The target is tRNA (adenine(22)-N(1))-methyltransferase.

Target sequence: MKLSHRLETIASFVRRGSIIADIGTDHGYIPIYLVKEGISPRALAMDVRKGPLERAKRHVHEYGLEDRICLRQSDGLHKLEAGEADTIVIAGMGGELMVRILEEGRHVFESTERLILSPQSEPGNVRRFLETNGFCILRETMVRDEGKYYTVIEAGHGMMKYSRDCFYEYGRCLIEEKNGVFAGYLEKEKKTVEELIEKLSQNHSESARRRLMELKERQKIIKEAQDEMQGTD

Starting nanobody, numbered sequentially like the target: EVQLVESGGGVVQPGGSLRLSCAASGFTFNTYQMYWYRQAAGIERELIATILSRGVPIYVDSVKGRFTISRDNSENTMYLQMNSLRAEDTGLYYCARHLDPLGPDLYWGQGTLVTVSS

Predicted structure:
């Protein structure tokens, strides 16, 4: 079985012996890989939609893993019982939906040893949620897959508090390790913001002015992240 | 130096009970998720129970209701109470923790042998 670079990177964060719940499963690829490779003894593959679950069920059957991989329809974490999994994987969705899923899944937090999160948007909201809910970020990475950038965040129980907004927005672990993929991502972000500012500077409407202020604040945070990557020696 | 030392294995008849211990030293025991694995002859090691750093136990189906995992953080010791033992429970029982808190690999004890025979 061959995972995409993004999915392989997410799976690489799962520790041997972990029992995972994969929320918003994508054909069941991550659970199947982990169980087939002997990393996880069993897993739950969960999704709110029946279509993805039917595809995952067929795929699990093709690998002969029906007795180890449970397919379950659930809106996020609602149908996951405490003690069923020690590791929760959430990927392939935006950060606002991810935060809602986590907020509505507090009943499993005590039995969760690790969260492995790959938000497609608003990672700052995800990092702030972790901080305010008794989690700390243990590890981060960034992968480029088919021209798109994806972050992967691993969290466990603990306290965290970052001193700068760039650490929430872009990832303290990525900044401090001077991650090369992240450096490329940050440069792309910088250019995109510069282009949007240039286009909006020609428009004097009230909505354009407010958008311009938001972009300039983003530009400040990008500069902050770049300074942190260069000045830690 | 990290050490995990299992004890309490032995020979027992079907339906009997044993209590295994895993004495831990050389690390901050209370911050680690801990595991019991077993290995029957000719088979890969299999997870049977885990106990989270916060004390929550998780079991595989084959031992649920018969085995109880616990930890005493003041004694740096993990336990496995095994009741209603069956012949298929025969094997070498290992305690384990993660080798590195962030890495994928496990650090193993030496194992203690459990034999269930009539």
């Amino acid at each position: 079985m061959k995972l995409s670079h993004r999915l392989e990177t997410i799976a690489s964060f799962v520790r041997r012996g972990s029992i995972i719940a994969d929320i918003g499963t994508d054909h069941g690829y991550i659970p199947i890989y982990l169980v087939k490779e002997g990393i996880s003894p069993r897993a739950l593959a969960m999704d709110v939609r029946k279509g993805p679950l039917e595809r995952a069920k067929r795929h699990v059957h093709e690998y002969g893993l029906e007795d180890r991989i449970c397919l379950r329809q659930s809106d996020g974490l609602h149908k996951l019982e405490a003690g069923e999994a020690d590791t929760i994987v959430i990927a392939g969705m935006g950060g606002e939906l991810m935060v809602r899923i986590l907020e509505e899944g507090r009943h499993v937090f005590e039995s969760t040893e690790r969260l492995i999160l790959s938000p497609q948007s608003e990672p700052g909201n995800v990092r702030r949620f972790l901080e305010t809910n008794g989690f700390c970020i243990l590890r981060e990475t960034m992968v480029r897959d088919e021209g798109k950038y994806y972050t992967v965040i691993e969290a466990g129980h603990g306290m965290m508090k970052y001193s700068r907004d760039c650490f929430y927005e872009y990832g303290r672990c990525l900044i401090e390790e001077k991650n090369g993929v992240f450096a490329g991502y940050l440069e792309k972000e910088k250019k995109t913001v510069e282009e949007l500012i240039e286009k909006l500077s020609q428009n004097h409407s009230e909505s354009a002015r407010r958008r311009l202020m938001e972009l300039k604040e983003r530009q400040k945070i990008i500069k902050e992240a770049q300074d942190e990557m260069q000045g830690t020696d | 130096e990290v050490q995990l030392v299992e004890s309490g294995g032995g020979v027992v008849q079907p339906g009997g009970s044993l209590r295994l211990s895993c004495a831990a030293s050389g690390f901050t025991f209370n911050t680690y998720q801990m595991y019991w694995y077993r290995q029957a002859a000719g088979i890969e090691r299999e997870l049977i129970a885990t106990i989270l750093s916060r004390g929550v136990p998780i079991y595989v189906d084959s031992v649920k209701g018969r085995f109880t995992i616990s930890r005493d953080n003041s004694e740096n010791t993990m336990y496995l109470q095994m009741n209603s033992l069956r012949a298929e429970d025969t094997g070498l029982y290992y305690c384990a923790r993660h080798l590195d808190p962030l890495g994928p690999d496990l650090y193993w004890g030496q194992g203690t042998l459990v034999t269930v025979s009539s």

Every structure and binding outcome here is computed, and none is measured.

The first trial changes tyrosine 35 to threonine in the binder's CDR1, where the ring rests on target Gly17. The variant is predicted to fall far short of the starting design, which remains the incumbent. No reliable binding arrangement emerges. Glycine leaves its backbone exposed, and threonine may be too short to cover it.

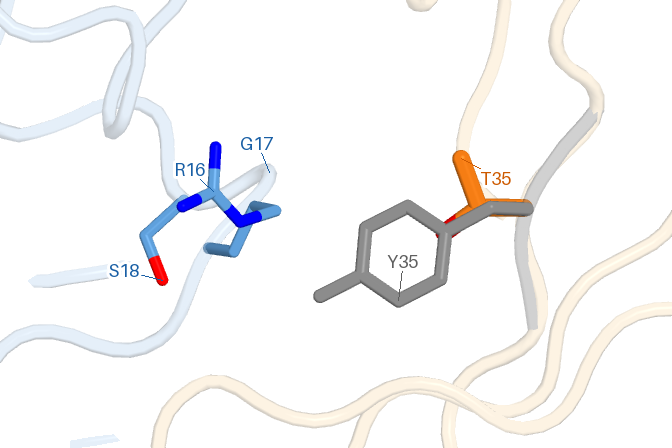
Tyrosine 35 to threonine, overlaid on the incumbent's pose, with the old side chain gray, the new one orange, and target Arg16, Gly17 and Ser18 blue. In every panel, a dashed line is a polar contact in that particular model; the discussion ignores those that don't recur across predictions.

Next comes glycine 103 to serine in CDR3, at a residue that only grazes target Arg15. This is modelled as a strongly affinity-reducing change. The binder's placement becomes uncertain, perhaps because the loop needs a backbone shape that glycine adopts more easily.

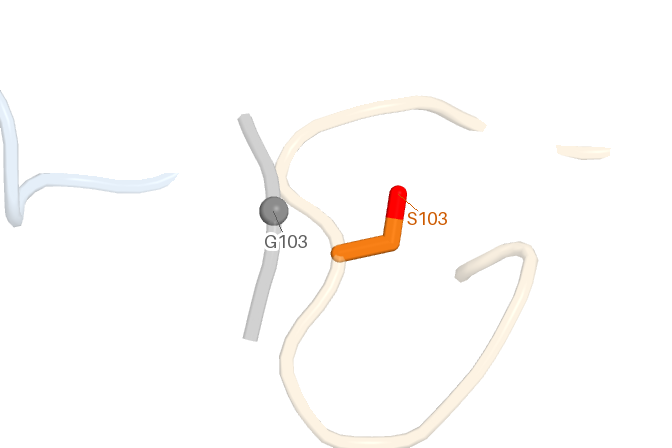
Glycine 103 to serine, with no target residue near enough to draw.

Binder Leu102, also in CDR3, lies against target Leu138 and makes a backbone hydrogen bond with target Arg139. With leucine 102 to glutamine, the predicted interaction is severely undermined. No dependable complex is found, suggesting that this version of the loop relies on leucine's nonpolar contact.

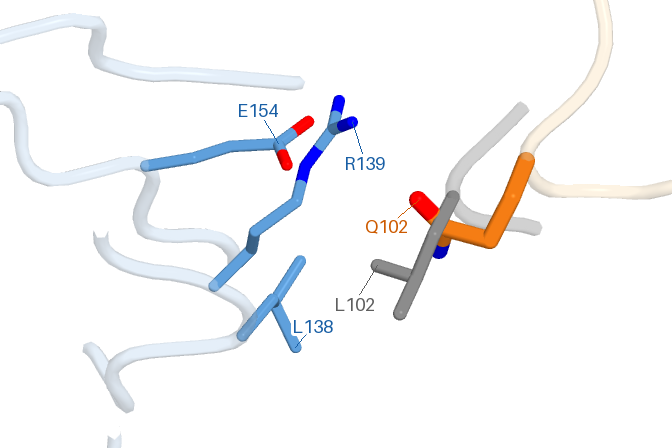
Leucine 102 to glutamine, beside target Leu138, Arg139 and Glu154.

The following trial pairs leucine 52 to aspartate with proline 104 to leucine. Leu52 in CDR2 touches target Asp86, Ser111 and Glu113, while Pro104 in CDR3 bonds backbone to backbone with target Arg16. Per the model, the pair probably lowers affinity greatly. The variant has no convincing pose. Aspartate could be repelled by the acidic patch, though neither mutation is tested alone.

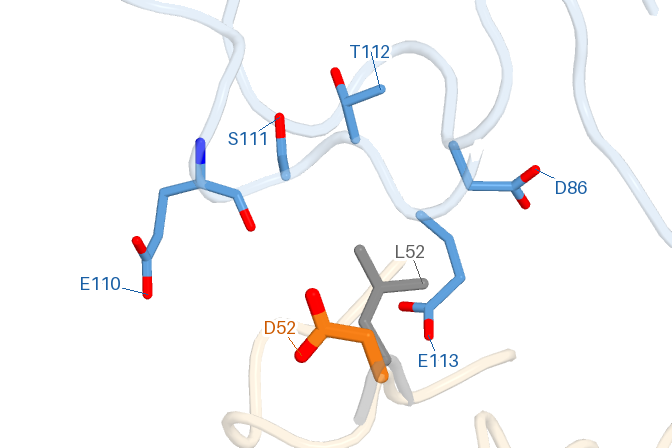
Leucine 52 to aspartate, overlaid on the incumbent's pose, with target Asp86 and Glu110 through Glu113.

The same contacts are involved in leucine 52 to serine with proline 104 to phenylalanine. The binder's predicted hold is far weaker, and its position is again unresolved. Both paired variants replace Leu52 with a smaller, polar residue, a plausible common cause, but the hydrophobic replacements at 104 may also contribute.

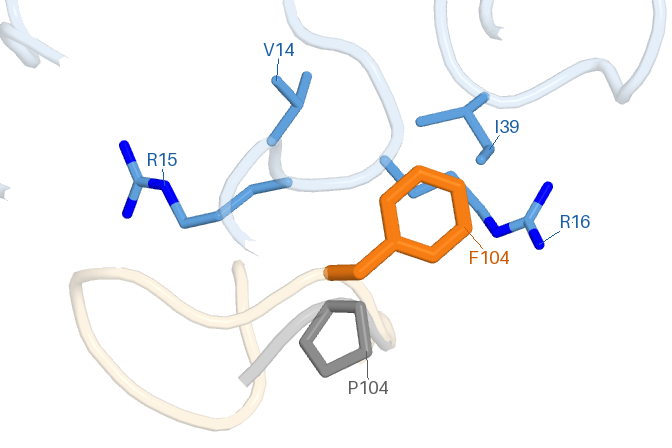
Proline 104 to phenylalanine, overlaid on the incumbent's pose, with target Val14, Arg15, Arg16 and Ile39.

Another trial combines serine 53 to threonine with proline 104 to arginine. Ser53 in CDR2 hydrogen-bonds to target Glu113, and Pro104 to target Arg16. This variant is predicted to outperform the incumbent by a wide margin and replaces it. Thr53 keeps its bonds and adds packing against Glu113, while Arg104 retains a backbone bond to Arg16 despite nearing the like charge of target Arg139. Binder His98 gains a bond to the Arg16 backbone, and binder Leu102 settles against Arg139. Threonine's extra methyl group, a loop freed from proline's constraint, or both could be responsible.

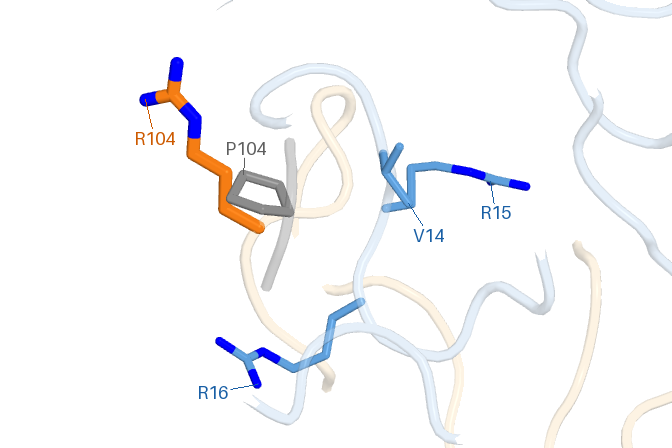
Proline 104 to arginine, beside target Val14, Arg15 and Arg16.

Leucine 102 to glutamine returns on this incumbent, where the leucine has both packing and a backbone bond with target Arg139. The computed effect is affinity-enhancing, and the mutation is carried forward. Gln102 keeps the packing without the bond, so the contacts do not explain the gain. A polar residue may suit the altered loop better: the same mutation can fare oppositely in different backgrounds.

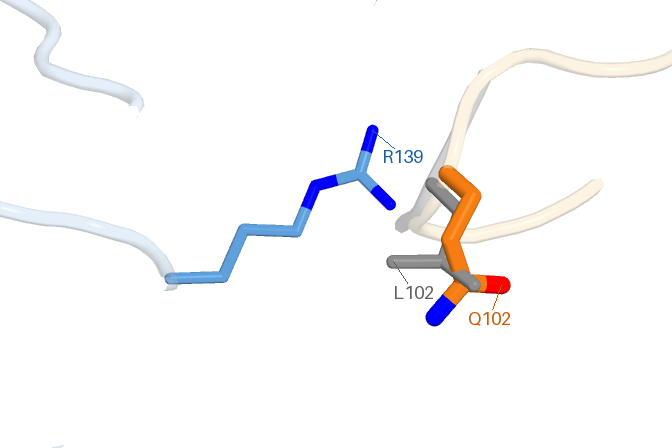
Leucine 102 to glutamine, beside target Arg139.

Glycine 103 to serine is also repeated, with the glycine now sharing a backbone hydrogen bond with target Arg16. The modelled interaction is badly undermined. Ser103 merely brushes target Arg15. Binder Pro101 and Arg104 gain bonds, but binder Gln33 loses its bond to target Asp86, and His98 its bonds to target Arg15 and Arg16. Even a small side chain here seems to disturb the wider network.

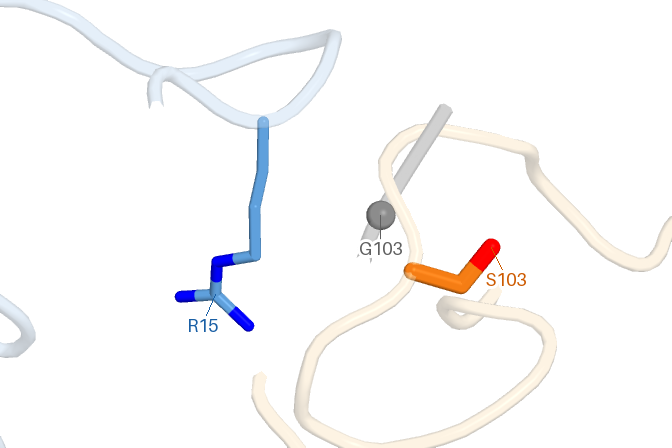
Glycine 103 to serine, beside target Arg15.

Arginine 54 to leucine alters a CDR2 residue that forms a salt bridge with target Glu110 and leans on both it and target His157. According to the model, this probably leaves affinity about the same, and the incumbent stays. Leu54 keeps only the His157 contact, suggesting that the salt bridge contributes little overall.

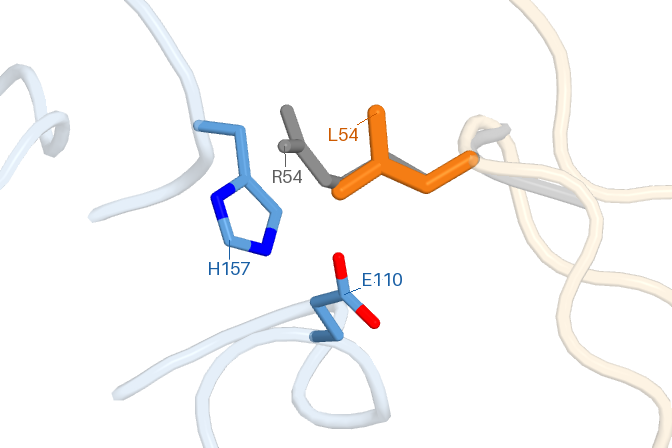
Arginine 54 to leucine, beside target Glu110 and His157.

Tyrosine 35 to phenylalanine removes the hydroxyl from the ring covering target Gly17. The predicted hold is stronger, and this variant becomes the incumbent. Phe35 still covers Gly17, and binder Val56 regains contact with target Glu110. Together with the threonine result, this suggests that the ring is the useful part.

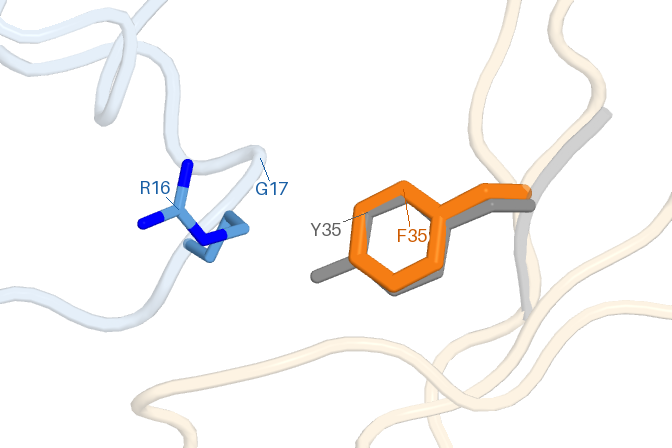
Tyrosine 35 to phenylalanine, beside target Arg16 and Gly17.

Isoleucine 58 to histidine comes with arginine 104 to isoleucine. Ile58 in CDR2 sits against target Gly83 and Asp86, and Arg104 bonds to target Arg16 near Arg139. The pair is predicted to underperform the incumbent heavily. His58 adds a bond to the Gly83 backbone and contact with target Ala85, and Ile104 keeps a backbone bond to Arg16, but binder Gln33 loses its bond to Asp86. That loss may matter, though it cannot be assigned to either mutation.

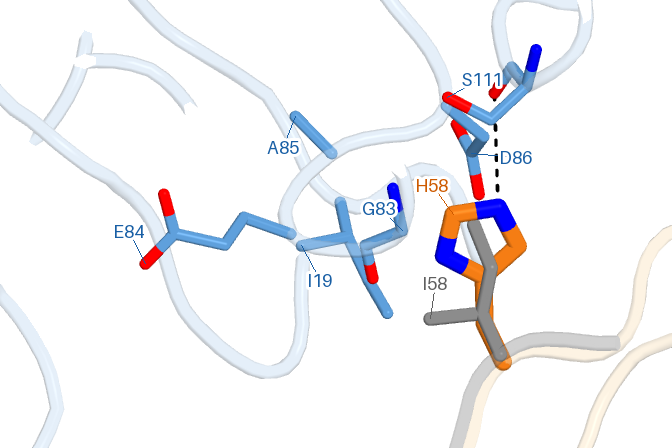
Isoleucine 58 to histidine, beside target Ile19, Gly83 through Asp86, and Ser111.

Histidine 98 to glutamine changes a CDR3 residue that rests on target Arg15 and hydrogen-bonds to it and to the Arg16 backbone. The change is computed to be affinity-reducing. Gln98 preserves these contacts, and binder Asp105 even gains a salt bridge with Arg16, so the contacts leave the decline unexplained.

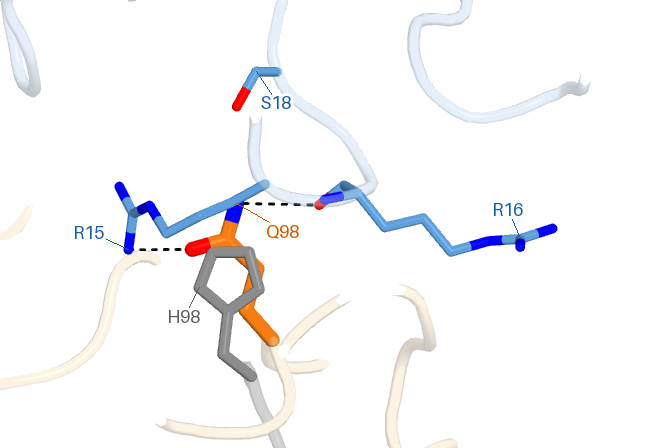
Histidine 98 to glutamine, beside target Arg15, Arg16 and Ser18.

The next trial joins glutamine 33 to arginine with glutamine 102 to phenylalanine. Gln33 in CDR1 hydrogen-bonds to target Arg15 and Asp86 and touches Glu113, while Gln102 lies on target Arg139. The predicted interaction is undermined. Arg33 forms salt bridges with Asp86 and Glu113, and Phe102 stays on Arg139. However, the Arg15 bond disappears, binder Thr53 loses its bonds to Glu113, and binder Leu52 leaves Asp86. The new charge pairs may displace more useful contacts, although phenylalanine could share the blame.

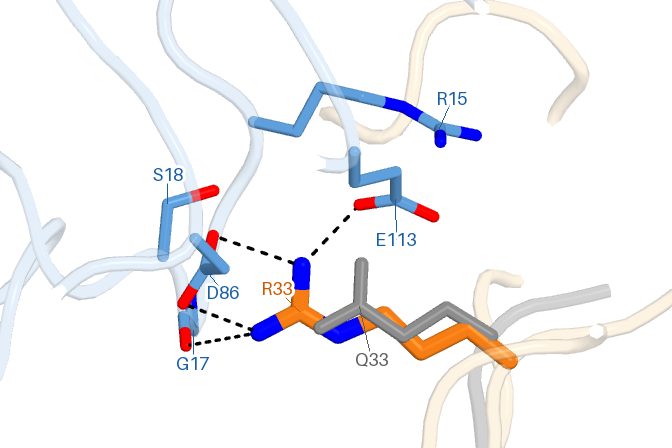
Glutamine 33 to arginine, beside target Arg15, Gly17, Ser18, Asp86 and Glu113.

Leucine 106 to tyrosine enlarges a CDR3 side chain lying along target Arg16. The model indicates that this probably lowers affinity. Tyr106 keeps the contact and adds a bond to the Arg16 backbone, while binder Leu47 reaches target Gly17. These added contacts offer no clear reason for the result.

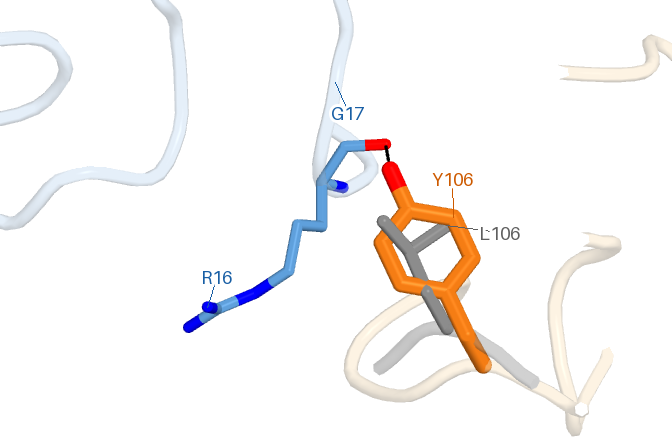
Leucine 106 to tyrosine, beside target Arg16 and Gly17.

Glutamine 33 to tyrosine changes only the residue linking target Arg15 and Asp86. The binder's expected hold is much weaker. Tyr33 still touches target Glu113 but trades both links for a bond to target Ser18. Glutamine's amide, which both donates and accepts hydrogen bonds, seems better fitted to bridge the oppositely charged pair.

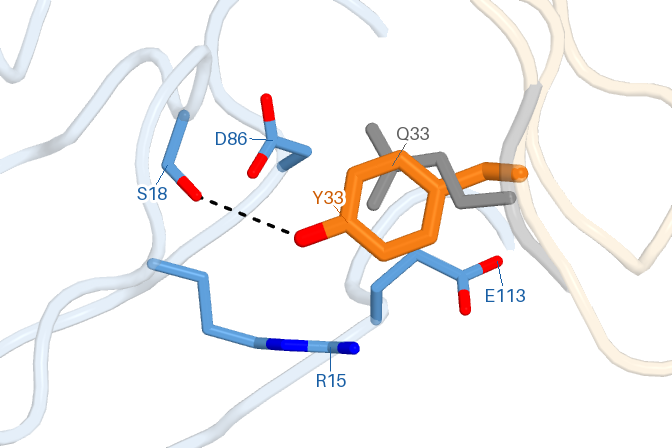
Glutamine 33 to tyrosine, beside target Arg15, Ser18, Asp86 and Glu113.

Arginine 54 to asparagine revisits the salt bridge to target Glu110 and the contact with target His157. The variant roughly matches the incumbent in the prediction and is not kept. Asn54 bonds to the Glu110 backbone instead, and binder Leu52 loses contact with target Asp86. As with leucine, the positive charge appears dispensable.

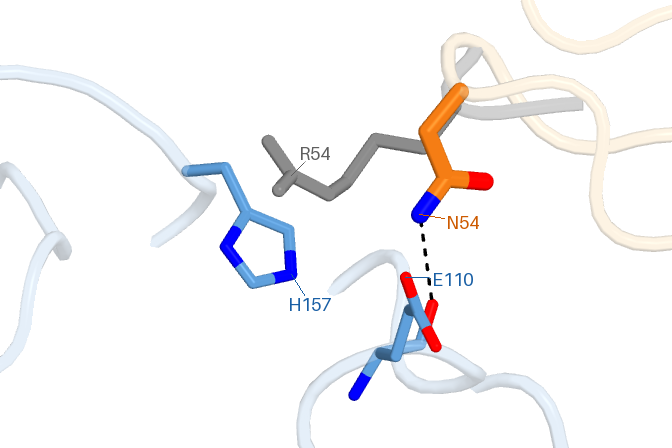
Arginine 54 to asparagine, beside target Glu110 and His157.

Glutamine 33 to histidine with leucine 106 to aspartate alters both the bridge between target Arg15 and Asp86 and the packing against target Arg16. The combination is predicted to reduce affinity sharply, and no trustworthy pose results. Histidine may fail to span the bridge and aspartate lacks leucine's nonpolar surface, but their effects cannot be separated.

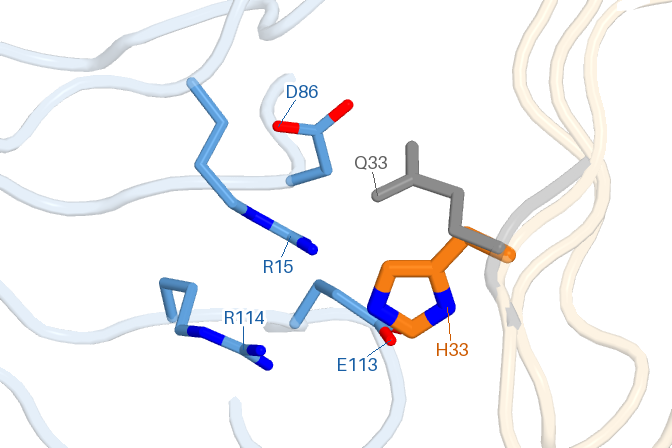
Glutamine 33 to histidine, overlaid on the incumbent's pose, with target Arg15, Asp86, Glu113 and Arg114.

The best design overall carries tyrosine 35 to phenylalanine, serine 53 to threonine, leucine 102 to glutamine and proline 104 to arginine. Its interface is confidently modelled, and it is predicted to bind far better than the start.

Final sequence: EVQLVESGGGVVQPGGSLRLSCAASGFTFNTYQMFWYRQAAGIERELIATILTRGVPIYVDSVKGRFTISRDNSENTMYLQMNSLRAEDTGLYYCARHLDPQGRDLYWGQGTLVTVSS

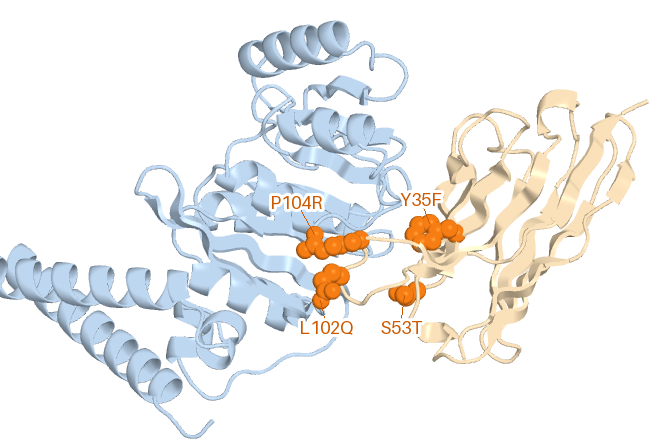
The final complex, with the target pale blue, the binder pale orange, and side chains that differ from the start as orange spheres.

The predictions favor a binder that engages both the target's Arg15 to Gly17 loop and its acidic patch around Asp86 and Glu113. On the binder, that means a bridging glutamine at 33, an aromatic ring at 35, preferably phenylalanine, histidine at 98, glycine at 103 and leucine at 106. Thr53 and Arg104 are favored as a pair, and Gln102 only once they are present. Nonpolar Leu52 and Ile58 appear worth keeping, though that evidence comes from paired mutations, while position 54 tolerates varied chemistry.

The predictions disfavor shrinking binder residue 35, giving 103 a side chain, or placing bulkier residues at 33 or 106. They also caution against adding hydrogen bonds or salt bridges at the expense of the existing network around target Arg15, Asp86 and Glu113.